# Minibinder substitutions against a bacterial SH3 domain-containing protein

The target is a bacterial dipeptidyl-peptidase SH3 domain-containing protein from Novosphingobium.

Target sequence: MTDLILPSLTTSHSLKGPAPKVDSHAHTRAVRGDVAHIRYAGQVFVSHYAVPMPKTVGAAGATLRTAGREDAEVIGTLAAGETFNLLDQAGGWGWGQQGEDGLVGYLPLTALEP

Starting binder sequence: SGELTEEEKKEDEEEVRVVIKMAEKKDYTIEEIKRRLRRISKRWKPRVFFNMEIFLLTFENNVKKGETDKENLRRFKTALYRMLKAR

Backbone model:
């Protein structure tokens, strides 16, 4: 048994909802060069394994992007009230995942409720 | 742990270089790699120490599956140097 109590890897995946415009697997793997969602412990080499911190998307919604810049390519949008599972943050940007299995990317931290 | 001394920093860096060489040559046992890296990482900041334990689990899994190709070796080295820098 590992020292860490990992989030359940049995969280359900739904293929019934609206798919993003990209491939259903595009931008859904929460692995970066330096950090990965803790669910990937024992599977990929990164220097940091992050436990998701659930955040709520604010009233204006949010645009999810491929990098922490306003000119980065748009991955998709998050509606007000959705859960964004924050994994890392720097420079006013958060990196994380929509819900448990949704889109992974960057949004401005100001788009999230406190 | 408190701040690392200059001697401890040098020891950590040398041990990491030794481990990388062992991995490159595929001249190791899983337990030998674990022992060497645990010896230096137990004095590191708690967060980095815990990430090392997960890293070692990943290493063991990869070796047991025969996944020791160049890409995995590159990721192994990169992650190890980043933890060393963050200690």

All structures and outcomes here are computed predictions, not measurements, and real binding may differ.

## N62K

What happens when lysine replaces N62 in the binder's third helix?

The design ranks far better than the start. Asparagine rests against target F45, and lysine keeps that contact while adding a hydrogen bond to the backbone of target Q43. Its longer chain probably lets it lie along the aromatic ring and still reach a backbone oxygen. Binder R47 loses contact with target H48, but any cost is outweighed. This design becomes the incumbent, the best so far, on which further substitutions are made.

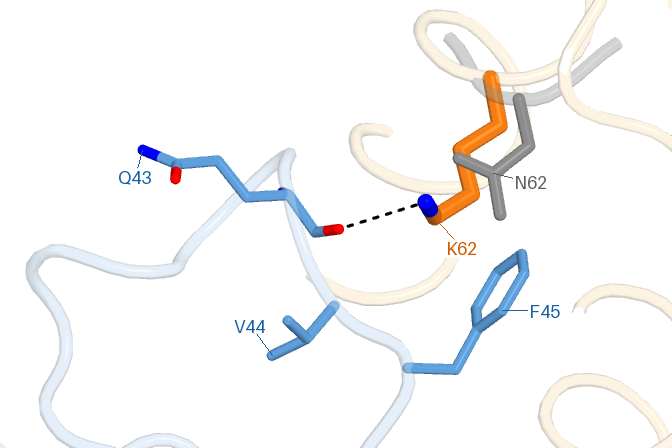
N62K is shown with the old side chain in gray, the new one in orange, and target Q43, V44 and F45 in blue. These views use one predicted model apiece and draw its polar contacts as dashes; some don't hold up in repeat predictions, and the text doesn't count them.

## N51Q, T58F and R82H

How does the binder fare with N51Q and T58F in helix 3 and R82H in helix 4?

It ranks far worse and cannot be placed reliably on the target. In the incumbent, all three residues hydrogen-bond to the target's backbone: binder N51 to S47 and Y49, binder T58 to G42, and binder R82 to G33. Such bonds depend on reach and orientation, and the phenylalanine side chain cannot make them at all. Any of the substitutions could be responsible.

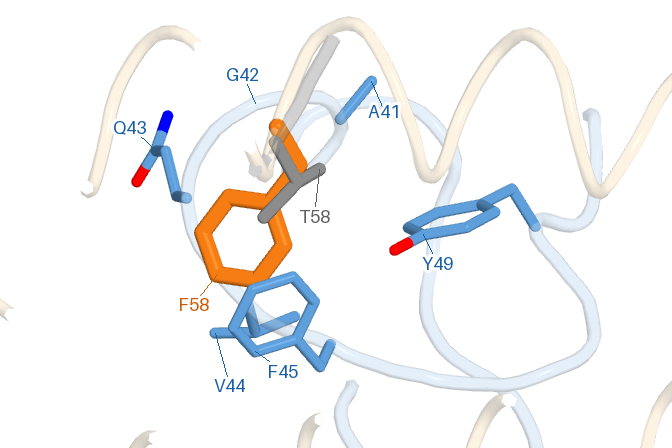
T58F, overlaid on the incumbent's pose, appears with target A41 through F45 and Y49.

## F55V, R75N and A79G

What comes of shortening three binder side chains with F55V, R75N and A79G?

The result ranks far worse, and its position on the target is uncertain. All three original residues touch target F45, and binder A79 also meets target V46. Shrinking them together may leave the ring poorly covered, while glycine may loosen helix 4, but these effects cannot be separated.

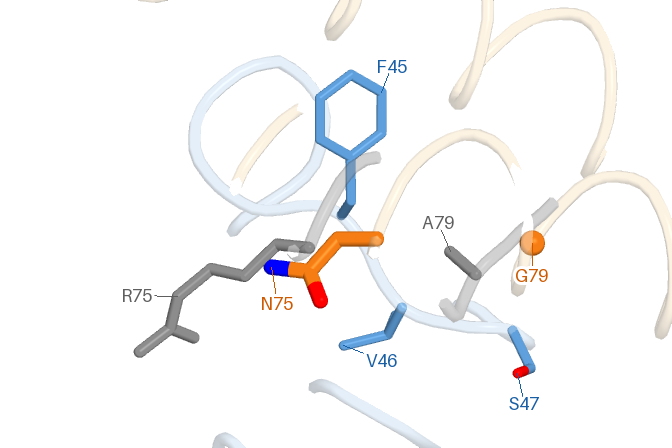
R75N and A79G are drawn beside target F45, V46 and S47.

## T58N, K62D and R75L

Where does a design carrying T58N, K62D and R75L rank?

Far worse than the incumbent, with no dependable model of the complex. Aspartate at binder position 62 cannot donate lysine's hydrogen bond to the backbone of target Q43. Asparagine also changes the shape of position 58, which fits against target G42 through F45. Either could explain the drop, as could replacing binder R75 beside target F45.

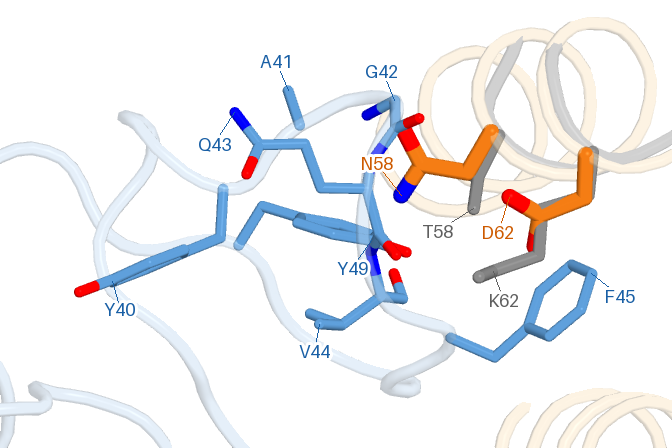
T58N and K62D are superimposed on the incumbent's pose near target G42, Q43, F45 and Y49.

## N72R

What does N72R, in binder helix 4, do on its own?

This design ranks far worse. The asparagine only grazes target F45, yet with arginine the prediction no longer settles on a bound arrangement. So faint a contact does not explain so large a change, though a long, charged side chain may be hard to accommodate here.

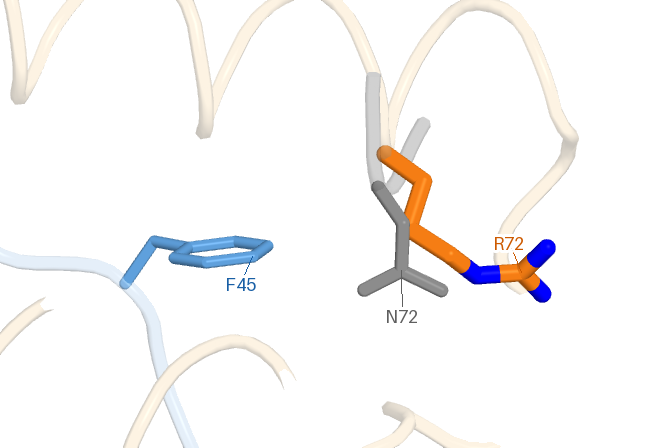
N72R is laid onto the incumbent's pose next to target F45.

## N72K

And what if the substitution at that position is N72K?

Lysine also ranks far worse and leaves the binder's placement unresolved. Together with arginine, it suggests that a long, positive side chain is unwelcome at this edge of target F45. Lysine helps at binder position 62, beside the same ring, so its value seems to depend on exactly where it sits.

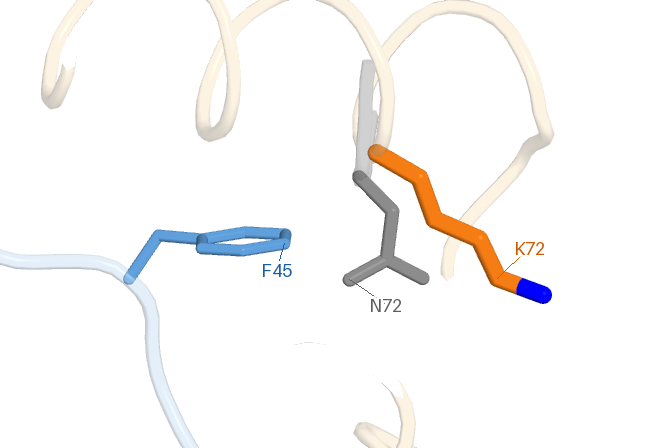
N72K is shown with target F45, using the incumbent's pose.

## F55L, T58S and F76Y

How do F55L, T58S and F76Y perform together?

The combination ranks far worse, without a trustworthy docked structure. Binder F55 and F76 both lie against target F45 in the incumbent; leucine removes one ring, and tyrosine adds a polar hydroxyl to the other. Serine keeps the hydroxyl of binder T58 but lacks its methyl group, which probably helps fill the space against the target loop. Chemically similar replacements can thus be costly as a group.

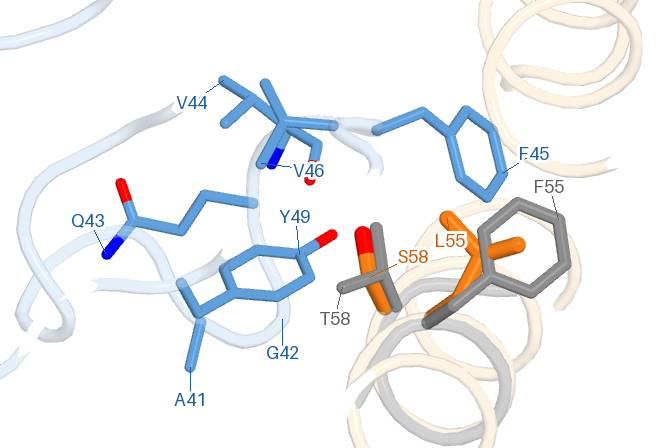
T58S and F55L are overlaid on the incumbent's pose with target A41 through V46 and Y49.

## R39K, I54L and A79N

What follows from R39K, I54L and A79N, spread across binder helices 2, 3 and 4?

The design ranks far worse, and the modelled complex is too uncertain to interpret. In the incumbent, R39 has no consistent target partner, I54 meets target A41 and Y49, and A79 sits against target F45 and V46. A larger, polar asparagine might crowd the alanine's site, but this design does not isolate that effect.

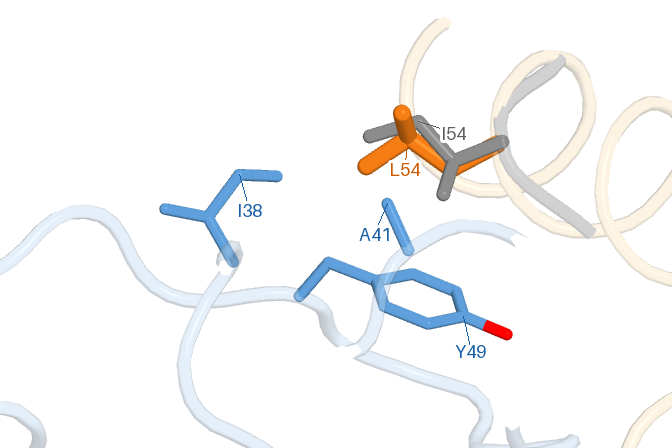
I54L, placed on the incumbent's pose, is drawn with target I38, A41 and Y49.

## F55L

What is the effect of F55L alone, in binder helix 3?

It ranks better, giving a new incumbent with N62K and F55L. Leucine remains against target F45, so an aromatic partner is not required here. Elsewhere, binder N51 loses its hydrogen bond to the backbone of target S47, and binder A79 loses contact with target F45. Those losses do not explain the gain; leucine may simply fit more easily. The earlier drop with F55L, T58S and F76Y now points toward the other substitutions or their combination.

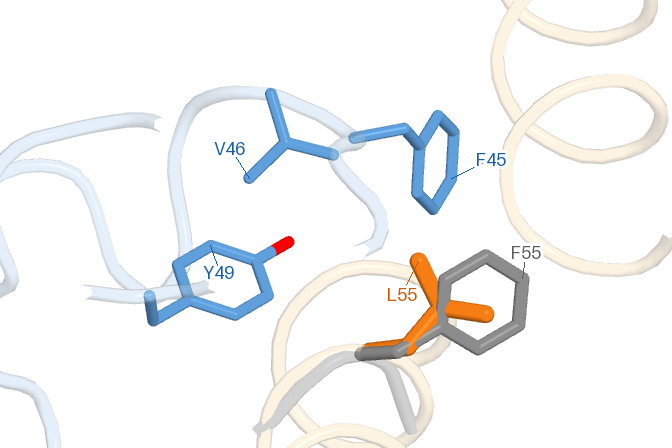
F55L appears with target F45, V46 and Y49, with the previous binder laid onto the new pose.

## T58N, A79I and R82T

How does the ranking respond to T58N, A79I and R82T?

This variant ranks far worse and has no reliable placement. Threonine is probably too short to reach the backbone of target G33 as binder R82 does, and isoleucine adds bulk where binder A79 meets target V46 and S47. T58N again features in a large drop, though again in company.

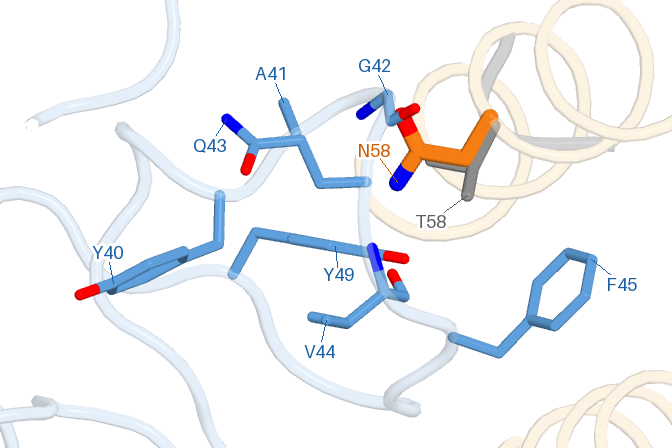
T58N is superimposed on the incumbent's pose beside target Y40 through F45 and Y49.

## A79S

What changes when A79S adds a hydroxyl to binder helix 4?

The ranking stays about the same, so the incumbent keeps alanine. Serine preserves the contacts with target V46 and S47 and adds a hydrogen bond to the V46 backbone, while binder N51 gains contact with target Y49. A polar group must give up water to enter an interface, which may cancel the benefit of its new bond.

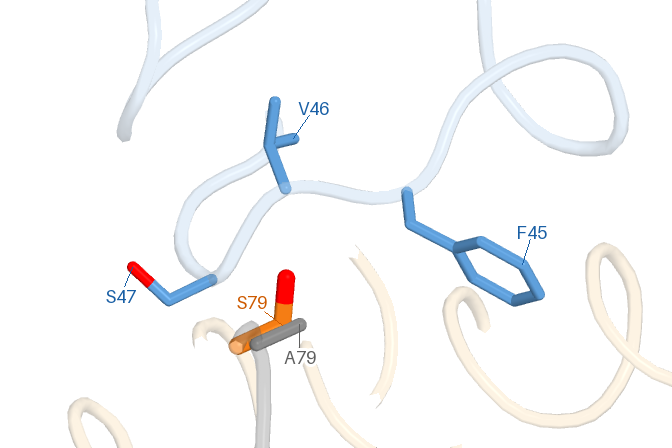
A79S is shown alongside target F45, V46 and S47.

## I54H, L57V and M83R

Where do I54H and L57V in helix 3, with M83R in helix 4, leave the binder?

It ranks far worse, despite new contacts. Histidine adds target I38 to the position's existing partners, A41 and Y49. Valine brushes target G42, and arginine hydrogen-bonds to the backbone of target V46 and S47. Binder R47 and N51 also gain hydrogen bonds to target H48.

However, binder R82 loses its bond to target G33, binder A79 leaves target V46, and binder N51 no longer rests against target S47. The new interactions may come at the expense of a better overall fit.

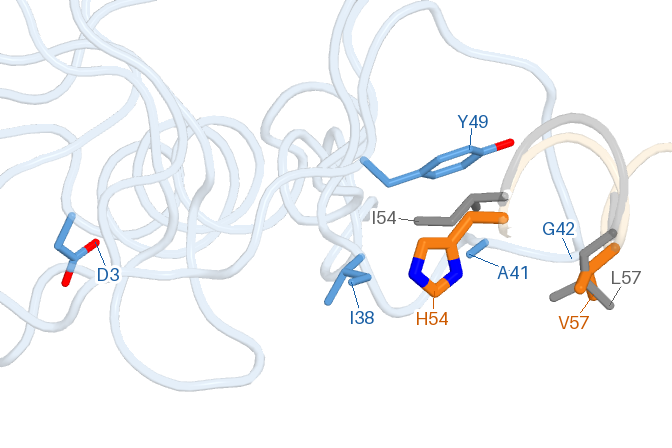
I54H and L57V are drawn with target D3, I38, A41, G42 and Y49.

## F59D

What happens when F59D puts an aspartate in binder helix 3?

The design ranks far worse, and no convincing complex emerges. Binder F59 lies against target F45 in the incumbent. Aspartate removes that nonpolar surface and brings a negative charge beside the ring, where it is probably costly to bury.

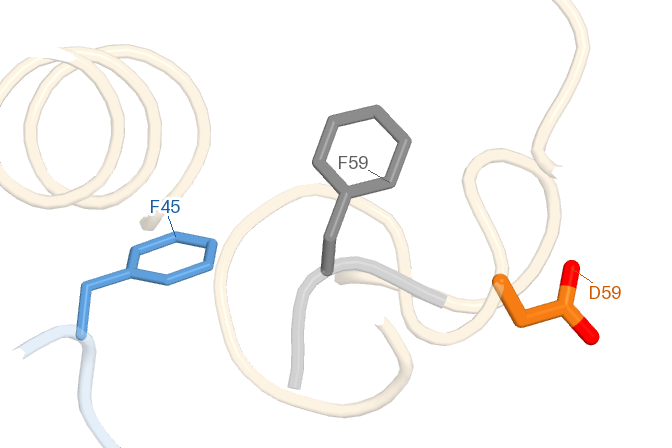
F59D is overlaid on the incumbent's pose with target F45.

## M83S

How does the binder do with M83S in helix 4?

It ranks far worse than the incumbent. Methionine nestles against target S47, whereas serine hardly reaches it. Binder N51 gains contact with target Y49, but this does not compensate. Methionine's long, nonpolar side chain seems useful even opposite a polar target residue.

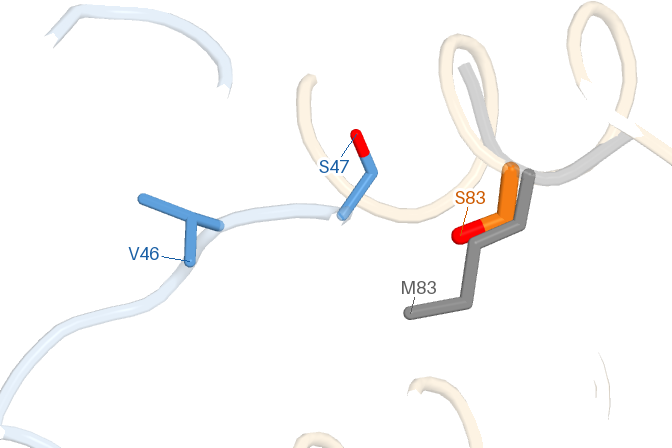
M83S appears beside target V46 and S47.

## T58H, F76T and M83N

What results from combining T58H, F76T and M83N?

The trio ranks far worse, leaving the bound arrangement in doubt. Histidine puts a ring where binder T58 fits against the target loop, threonine removes the ring that binder F76 offers to target F45, and asparagine shortens the side chain facing target S47. The last change echoes M83S, but its share of the loss is unknown.

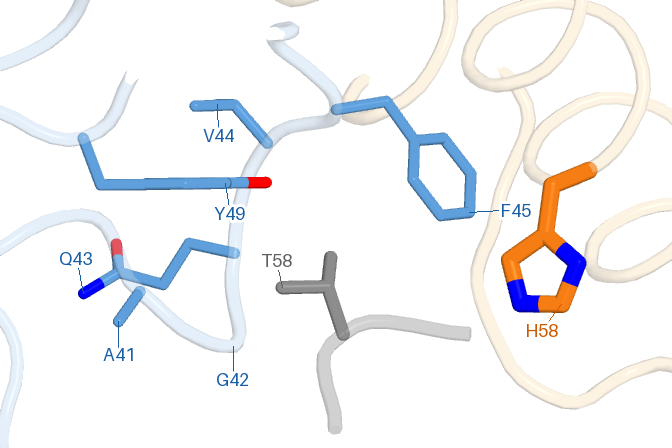
T58H, set on the incumbent's pose, is shown with target A41 through F45 and Y49.

## L55N

What does the polar substitution L55N do in binder helix 3?

The design ranks about level with the incumbent, and leucine stays. Asparagine keeps the contact with target F45, adds one with Y49, and hydrogen-bonds to target Y49 and the V46 backbone. Binder N51 and T58 gain bonds to the backbone of target S47 and V44, respectively, and binder A79 regains target F45. As with A79S, the cost of burying polar atoms may offset the richer network.

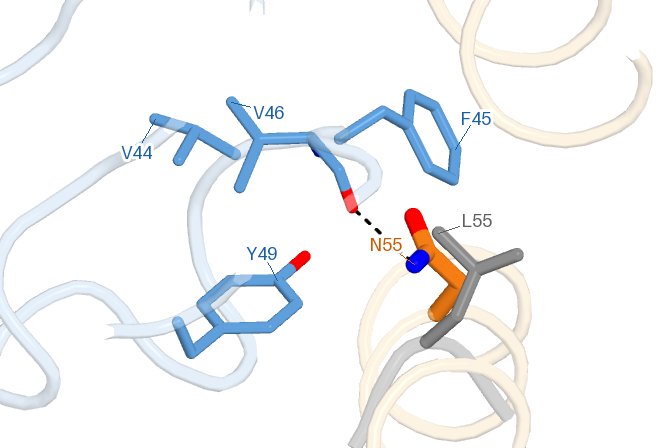
L55N is drawn among target V44, F45, V46 and Y49.

## R82Y

How does tyrosine compare with arginine when binder helix 4 carries R82Y?

Tyrosine ranks worse. It still touches target D34 and S47, but the hydrogen bond to the backbone of target G33 disappears. A new bond from binder R75 to the backbone of target F45 does not make up the difference. Arginine's reach probably matters, and its positive charge may also suit the acidic target D34.

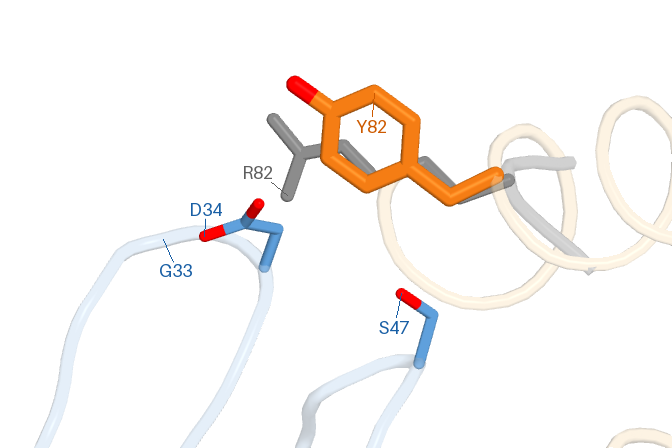
R82Y is shown next to target G33, D34 and S47.

## I54L, N72Q and R75G

What is the outcome of I54L in binder helix 3 with N72Q and R75G in helix 4?

This design ranks better, and all three substitutions enter the incumbent. Leucine keeps target A41 and Y49 as partners and extends to the nonpolar target I38, while binder N61 settles against target G42. Glutamine only skims target F45, as asparagine does, and glycine gives up most of arginine's contact with that ring.

Broader nonpolar contact at position 54 is a plausible reason, but no single substitution can take the credit. The result does show that binder R75 is dispensable in this setting.

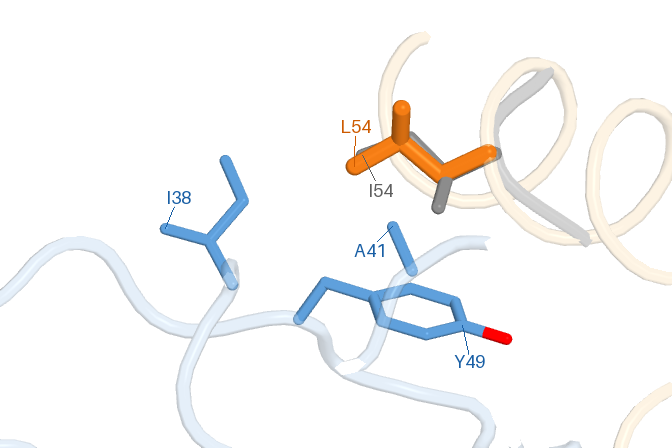
I54L appears with target I38, A41 and Y49.

## T58K

What happens when T58K introduces a lysine into binder helix 3?

It ranks far worse, and the binder can no longer be positioned with confidence. Threonine fits against target G42, Q43, V44 and F45, hydrogen-bonding to target Y49 and the G42 backbone. A long, charged side chain probably cannot reproduce that compact fit. Every design that alters T58 ranks far worse, and here the position is tested alone.

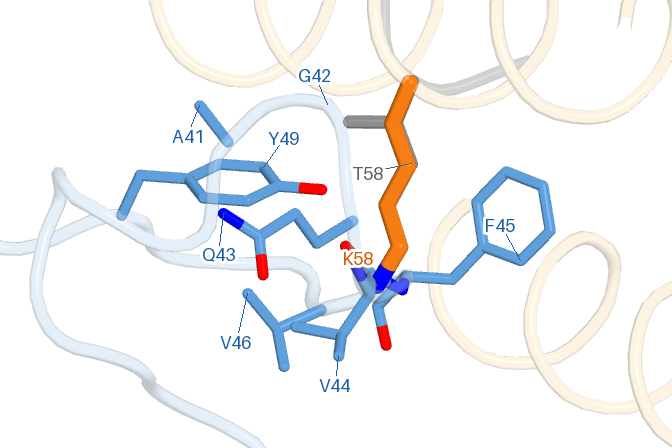
T58K is laid onto the incumbent's pose with target A41 through V46 and Y49.

## The design with I54L, F55L, N62K, N72Q and R75G

The best design overall carries these five substitutions. It ranks far better than the start, and its interface is predicted with confidence.

Final binder sequence: SGELTEEEKKEDEEEVRVVIKMAEKKDYTIEEIKRRLRRISKRWKPRVFFNMELLLLTFENKVKKGETDKEQLRGFKTALYRMLKAR

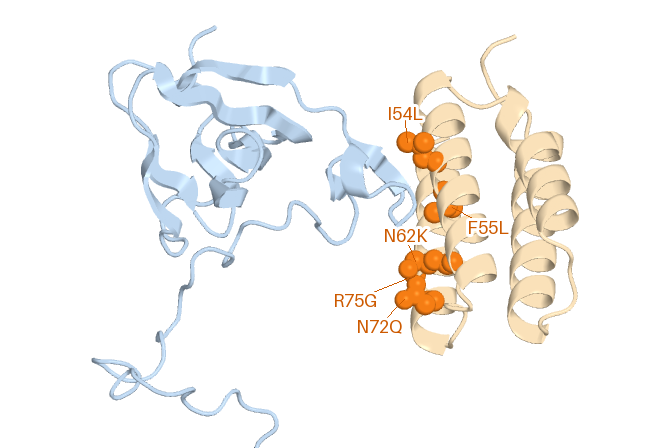
The whole final complex is shown with the target in pale blue, the binder in pale orange, and side chains that differ from the start as orange spheres.

## What this target wants from a binder

The predictions favor nonpolar cover for target F45, supplied by binder L55, F59 and F76. Position 55 has some latitude, since leucine outranks phenylalanine and asparagine does about as well as leucine. Binder F50 and L54 extend the nonpolar surface to target I38. On helix 4, the favored choices are a small alanine or serine at 79, facing target V46, and methionine at 83, facing target S47.

They also favor side chains that hydrogen-bond to the target's backbone: a compact threonine at 58 for G42, lysine at 62 for Q43, and arginine at 82 for G33. Binder N51 and N61 bond to the backbone of target Y49 and G42, respectively, though neither is tested alone.

The predictions argue against replacing binder T58, putting aspartate at 59, placing lysine or arginine at 72, exchanging R82 for tyrosine, or shortening M83 to serine. Extra hydrogen bonds alone do not ensure stronger predicted binding, and appear most useful when the surrounding fit is preserved.